Biochemist: This site on a NusB/RsmB/TIM44 domain-containing protein from Alphaproteobacteria mixes aromatic and aliphatic side chains with scattered polar and charged ones. How does a helical minibinder cover the greasy parts without stranding the polar groups?

The target is: MKKNFDKTLSRLAAIQSCFQSFFDQQSLKNLEIEFNTHRFNKILDQNKFKMKYDKALYKDLISYIENFKSNFDINEYFEKYIKLKRPFKRLDIITKVILIVGTSEILSNQKINKKIIINEYINISKSFLDKPEVSMINAILDKIYDNRSEKKIN

The starting binder is: MFDLEKATPEERERYFEVMALADELREVLREGRRDEETDKEIRRLMRELLEKAGTNPEFGELMGELFTEAGLFRLEAVERN

Here is the predicted structure of the unmutated complex.
Amino acid sequence: MKKNFDKTLSRLAAIQSCFQSFFDQQSLKNLEIEFNTHRFNKILDQNKFKMKYDKALYKDLISYIENFKSNFDINEYFEKYIKLKRPFKRLDIITKVILIVGTSEILSNQKINKKIIINEYINISKSFLDKPEVSMINAILDKIYDNRSEKKIN
Amino acid sequence: MFDLEKATPEERERYFEVMALADELREVLREGRRDEETDKEIRRLMRELLEKAGTNPEFGELMGELFTEAGLFRLEAVERN
């Protein structure tokens, strides 16, 4: 049995919430968090998925995303600090969301092991993205992890 | 939420294209085959859905549901191995 499956589900839930916010222009605030968790649980129940997600981690991830957005302009962060070759806004939505959530967790959780966190987001990205995009996400998150001590998040 | 009666011909065509792609993706997920060809098909369908739906709010709930369904399918495959 995979040890951290409940945490993987929480990361998927956070990515889904962030993904949907691009369509509905909704905030990730507390009320919307409860709405999005209800929606995620409904899909789990409808598919008779027996494992549960880690609700505490999900709420932490949403807070990490809000902290990232409050400390940085997202486009500026990726273009100026990470030196992404093309504008962040021109990336597809799935790539954007995985980068936002992955970066937010890396910057906010200084104790998590590099291999564990990057593999989590890479495995999720493989469900949706082709090899070039997955490789790009891997390189970007790797760079962010290695540089995280140089940029403090409040 | 989407009002077909007030939609332009282009909006109506997009709606039906998105719904047809959504149905196709759900059928692939329902069949449940765990092979590379199925993984490629899911990725293709998700890409086409994103291209057709864009960020139009009328598709937000549908796209969020499809994203979670596809993600759960992949995670279930890893769980079984």

Structural biologist: It starts out lying across the site with its second and third helices. Every structure and every shift in binding here is computed, with no measurement to confirm it.

Biochemist: Could M63A+E65D+T68A boost the binder's affinity? In helix 3, M63 rests on target F19 and F23, E65 on target I43, and T68 on target F40 and I43.

Structural biologist: No, predicted binding falls sharply. The binder shifts, and although D65 pairs with target R39, both alanines merely graze the target. Losing methionine's aromatic contacts may contribute, but the changes can't be separated.

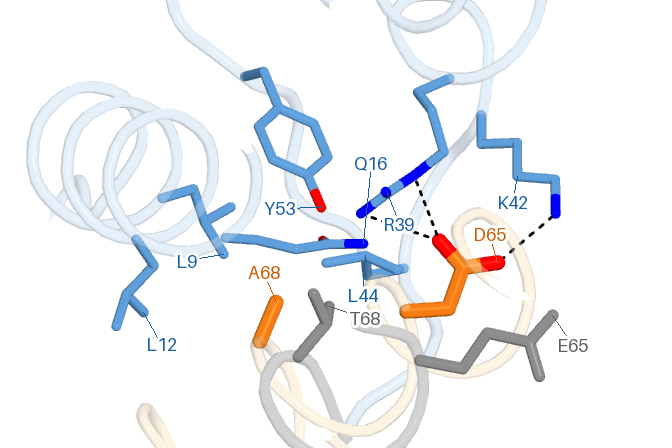
T68A and E65D near target L12, Q16, R39 and Y53, with old side chains gray, new ones orange and target residues blue. In every panel, a dashed line is a polar contact in that particular model; the discussion ignores those that don't recur across predictions.

Biochemist: What does R43E+L50V+G64A do to the complex? In helix 2, R43 meets target F128 and L129 and pairs with D130, while L50 covers target F19 and I94. G64, in helix 3, skims target Q16, F19 and Q20.

Structural biologist: It is predicted to weaken it. E43 lands near target D92, like charge against like, V50 moves toward target F23, and A64 meets target R39. Reversing a charge that suited target D130 is a plausible cost.

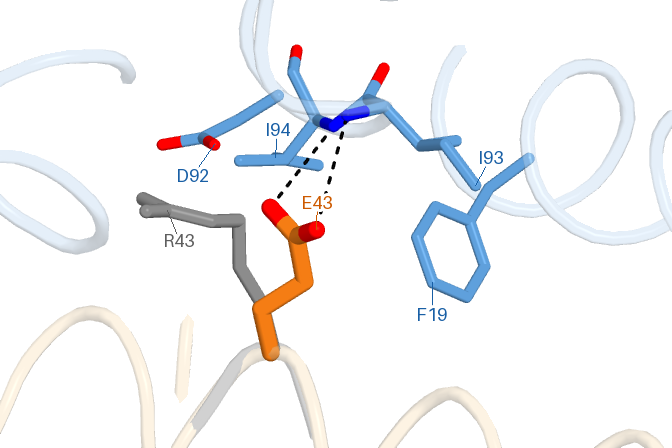
R43E beside target F19, D92, I93 and I94, with the old binder laid onto the new pose.

Biochemist: I only have budget for improvements. Does R43K+G60S+F67Y qualify? Besides R43, it alters G60, which brushes target F23, and F67, which sits among target I15, Q16, F19, I94 and F128.

Structural biologist: It doesn't; predicted binding drops steeply. The binder slides, K43 loses the salt bridge, S60 finds no stable partner, and Y67 keeps only target F128. A hydroxyl may be awkward in that largely nonpolar pocket.

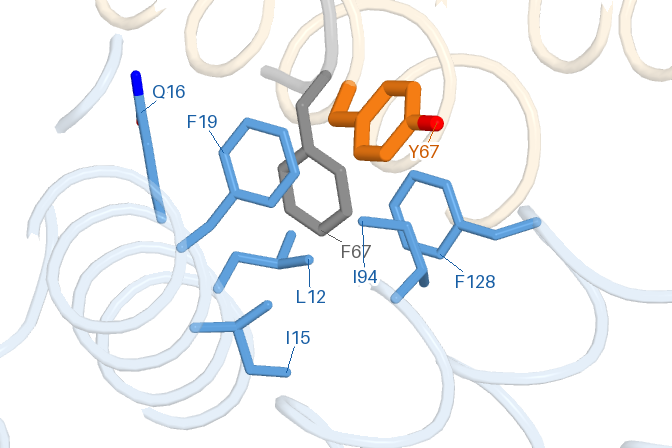
F67Y with target I15, Q16, F19, I94 and F128.

Biochemist: How does R43M+F67I+L75V affect recognition? R43 and F67 have those same starting contacts, and L75, late in helix 3, touches target F5, T8 and L12.

Structural biologist: Recognition suffers in the prediction. Uncharged M43 keeps only target L129, I67 loses target I15 and Q16, and V75 loses target L12. Each covers less, so the cost may be shared.

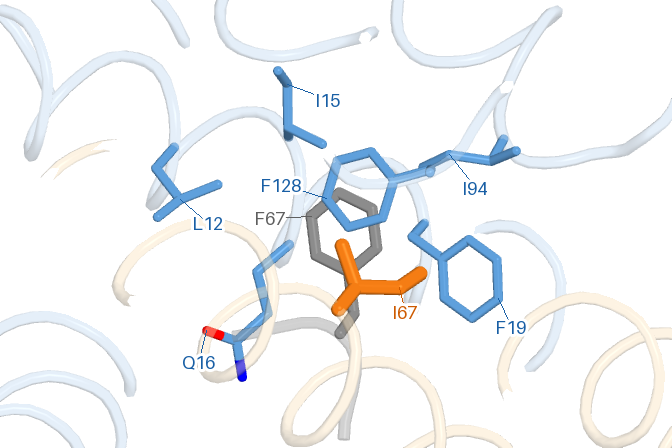
F67I among target I15, Q16, F19, I94 and F128.

Biochemist: Could R43Q+A53V+E61R tighten binding? R43 pairs with target D130, A53 in helix 2 grazes target F23, and E61 in helix 3 leans on target R39.

Structural biologist: No, it is predicted to reduce binding. V53 settles on target F23, and Q43 trades the salt bridge for a hydrogen bond to target L129's backbone. R61 pairs with target E34 but lies near target R39. That repulsion and the lost arginine may outweigh the gains.

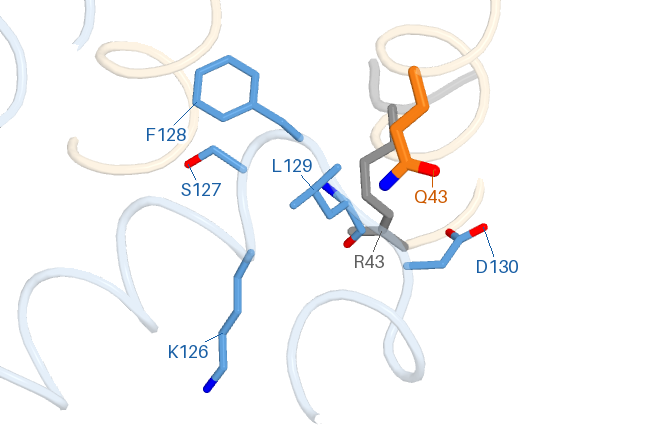
R43Q beside target F128, L129 and D130.

Biochemist: What does F67L+T68A+E79R do to the strength of the complex? F67 fills the pocket by target F19, T68 touches target F40 and I43, and E79, near the binder's end, touches target F5.

Structural biologist: It strengthens it in the model and becomes the current lead. L67 keeps most of the pocket contacts, A68 adds target Q16, and R79 stays on target F5. The binder's G64 backbone now hydrogen-bonds to target Q16, so smaller side chains may let the helix settle closer, though no single change can take credit.

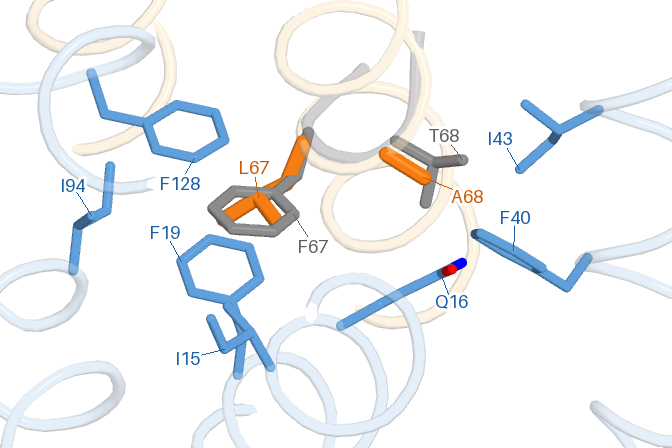
F67L and T68A with target Q16, F19, F40, I43, I94 and F128.

Biochemist: Would A70V earn a place in my budget? In the current lead, A70 in helix 3 only skims target S127 and F128.

Structural biologist: It would; predicted binding rises, and it is carried forward. V70 presses against target F128, and its extra methyl groups probably fill space beside the ring. Elsewhere, binder L50 gains target I93 and binder E65 pairs with target R39, while binder L75 loses target L12.

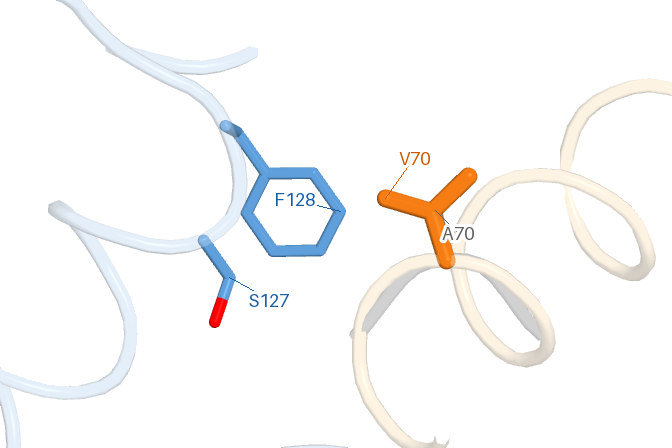
A70V next to target S127 and F128.

Biochemist: Help me understand the effect of E65Q on recognition. E65 now has that salt bridge to target R39 and lies against target I43.

Structural biologist: Predicted recognition is essentially the same, so E65 stays. Q65 keeps the nonpolar contact and loses the salt bridge. That pairing apparently adds little, perhaps because water competes for both charges.

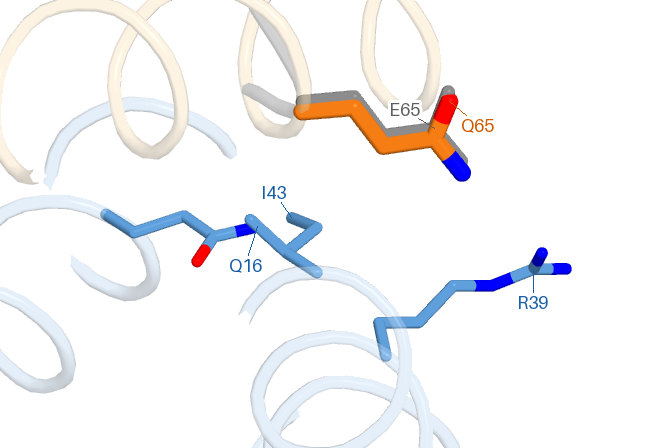
E65Q near target Q16, R39 and I43.

Biochemist: Could G54Q+G64L+L75V raise affinity? G54, in a loop, brushes target F23, the G64 backbone bonds to target Q16, and L75 touches target F5, T8 and I124.

Structural biologist: No, predicted binding is greatly reduced. Q54 gains nothing, and V75 trades target T8 and I124 for L9. L64 keeps the hydrogen bond and touches target Q16, F19, Q20 and R39, but binder E61 and E65 lose target R39. Bulk at binder position 64 may disturb its neighbours' fit.

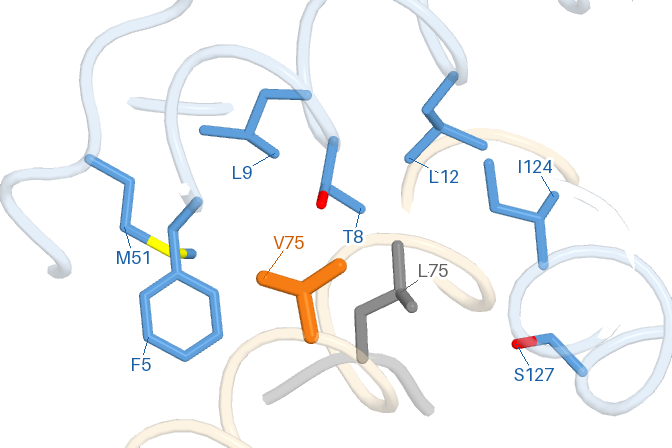
L75V with target F5, T8, L9 and I124.

Biochemist: What does L67I alone do to the complex? L67 contacts target Q16, F19, I94 and F128.

Structural biologist: The prediction is a weaker complex. I67 loses target Q16, and binder L50 slips off target I93. The two residues are isomers, so shape is the likely cause: isoleucine branches next to the backbone and suits helices less well.

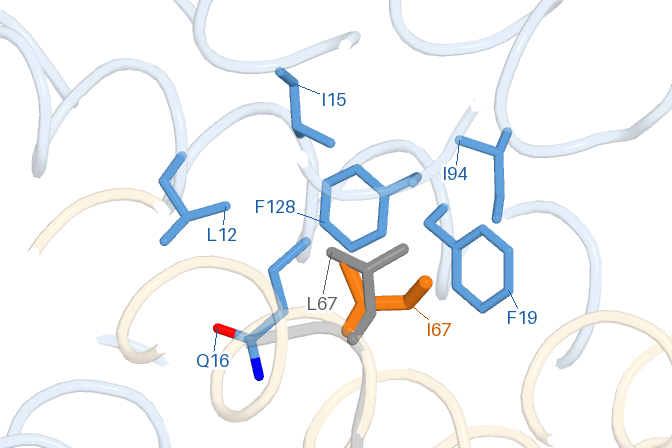
L67I among target Q16, F19, I94 and F128.

Biochemist: Does N56P+G71M+L72S qualify for funding? Loop residue N56 grazes target F23. In helix 3, G71 skims target L12, S127 and F128, and L72 nestles against target L12, I43, L44 and F49.

Structural biologist: It doesn't; predicted binding falls heavily and the binder docks differently. P56 meets target Q16 and F35, M71 meets target F5 and N123, and S72 has no lasting contact. Serine probably can't replace leucine in that greasy patch, and methionine may need room that glycine didn't.

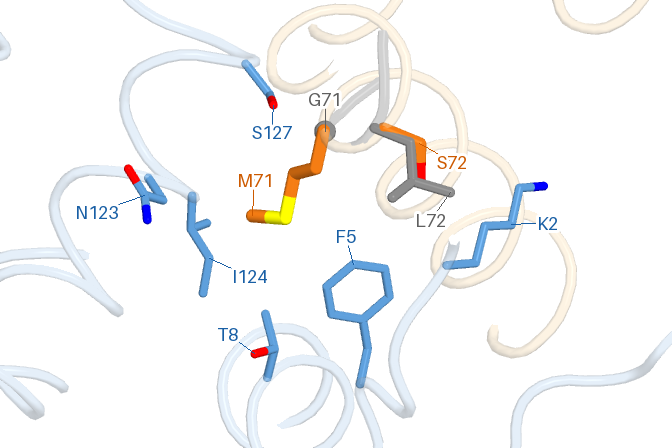
L72S and G71M near target F5, T8 and N123, with the old binder laid onto the new pose.

Biochemist: How does V70R affect recognition? V70 lies against target F128.

Structural biologist: Predicted recognition suffers badly. The binder adopts another pose, where R70 has no steady partner. A long, charged side chain seems unsuited to a spot that accepts alanine and prefers valine.

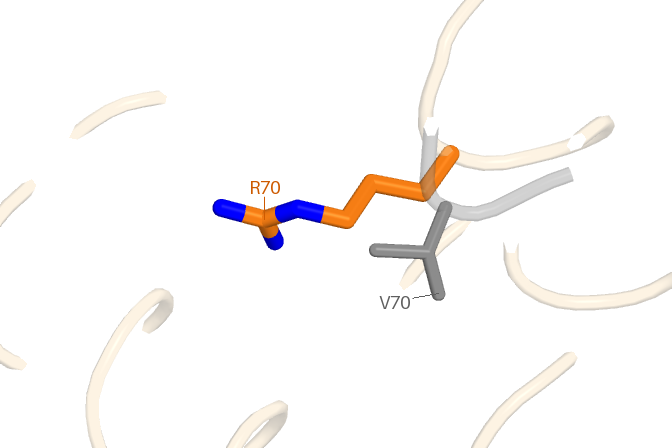
V70R, with the old binder laid onto the new pose and no target residue close enough to draw.

Biochemist: Could G54I+G64V+L75I boost binding? G54 brushes target F23, G64 bonds to target Q16, and L75 covers target F5, T8 and I124.

Structural biologist: No, a large loss is predicted, with a different docking arrangement. I54 grazes target Q20, V64 meets target F35 without the hydrogen bond, and I75 keeps only target F5. Every variant enlarging G64 has fared worse, which suggests tight space, though each carried other changes.

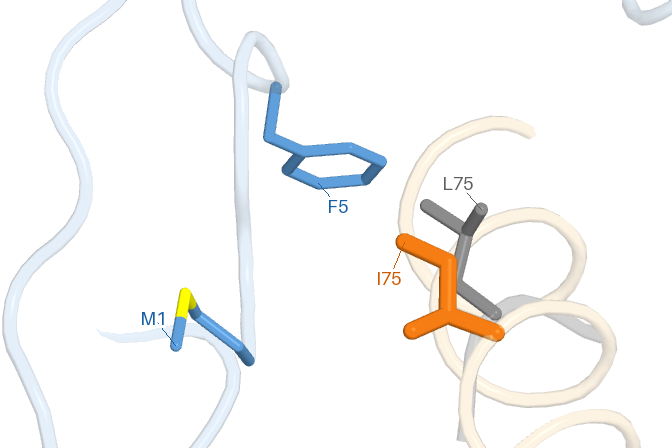
L75I near target M1 and F5, with the old binder laid onto the new pose.

Biochemist: What does E65D+R74Y+R79Y do to the complex? Along helix 3, E65 contacts target R39 and I43, R74 target S127, and R79 target F5.

Structural biologist: It strengthens the modelled complex and becomes the current lead. D65 keeps both contacts and adds a hydrogen bond to target Q16. Y74 stays on target S127, while Y79 spans target M1, F5 and M51. Binder R43 also gains hydrogen bonds to the target backbone from S127 to L129. Broader nonpolar cover and added polar bonds could both help.

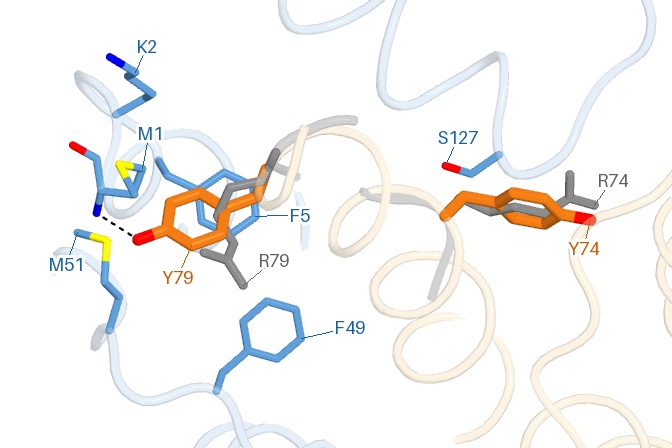
R79Y and R74Y with target M1, F5, M51 and S127.

Biochemist: Is L67E+Y74F+L75M worth my budget? L67 now sits among target I15, F19, I94 and F128, Y74 on target S127, and L75 on target F5, T8 and I124.

Structural biologist: It isn't; predicted binding is far poorer. No reliable pose emerges, so there are no new contacts to read. Burying a carboxylate in a nonpolar pocket is the likeliest trouble, since the other changes are milder.

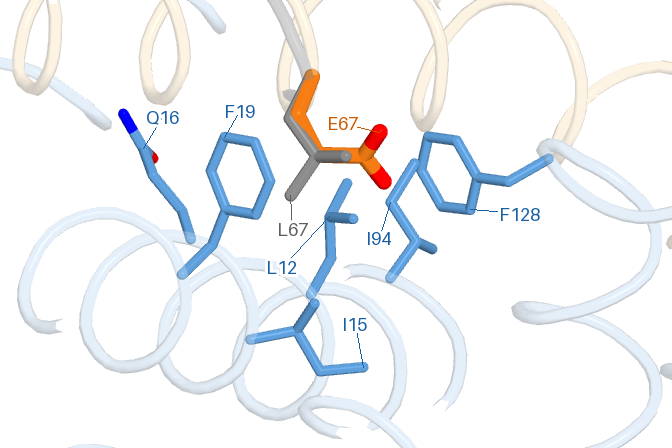
L67E among target I15, F19, I94 and F128, with the variant laid onto the earlier design's pose.

Biochemist: And how does E61Y affect recognition? E61 lies against target F35 and R39, and has a backbone hydrogen bond with the latter.

Structural biologist: Recognition looks unchanged in the prediction, so E61 stays. Y61 keeps those contacts and adds target Q20. A backbone bond needs no particular side chain, which may explain the tolerance.

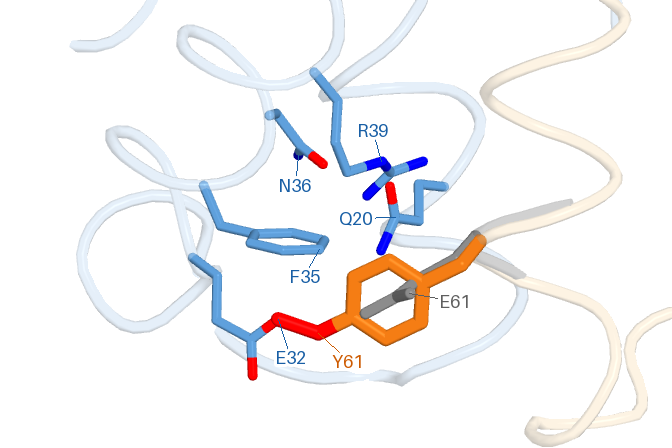
E61Y beside target Q20, F35 and R39.

Biochemist: Which design comes out best overall?

Structural biologist: The one carrying E65D+F67L+T68A+A70V+R74Y+E79Y. It is predicted to bind far better than the start, with a confidently modelled interface.

Its sequence is: MFDLEKATPEERERYFEVMALADELREVLREGRRDEETDKEIRRLMRELLEKAGTNPEFGELMGDLLAEVGLFYLEAVYRN

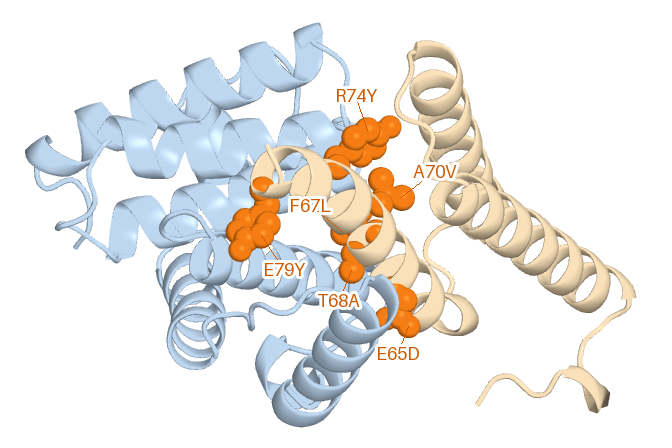
The final complex, with the target pale blue, the binder pale orange and side chains that differ from the start as orange spheres.

Biochemist: So what does this target want from a binder?

Structural biologist: The predictions favor a closely fitted nonpolar face on helix 3. The clearest preferences are binder L67, in the pocket of target I15, F19, I94 and F128, and binder V70, against target F128. Binder L50 and M63 also cover target F19, L72 fills the patch around target L44, and L75 and Y79 cover target F5. Small binder residues G64 and A68 lie close to target Q16.

Among polar contacts, they favor binder R43, which engages target D130 and the nearby backbone, and D65, which reaches target Q16 and R39. Binder positions 61 and 65 tolerate some variation.

They disfavor isoleucine at binder position 67 and arginine at 70. With less certainty, because those changes came in groups, they also argue against polar groups at 67, bulk at 64 or 71, shrinking M63 or L72, and replacing R43 or L75.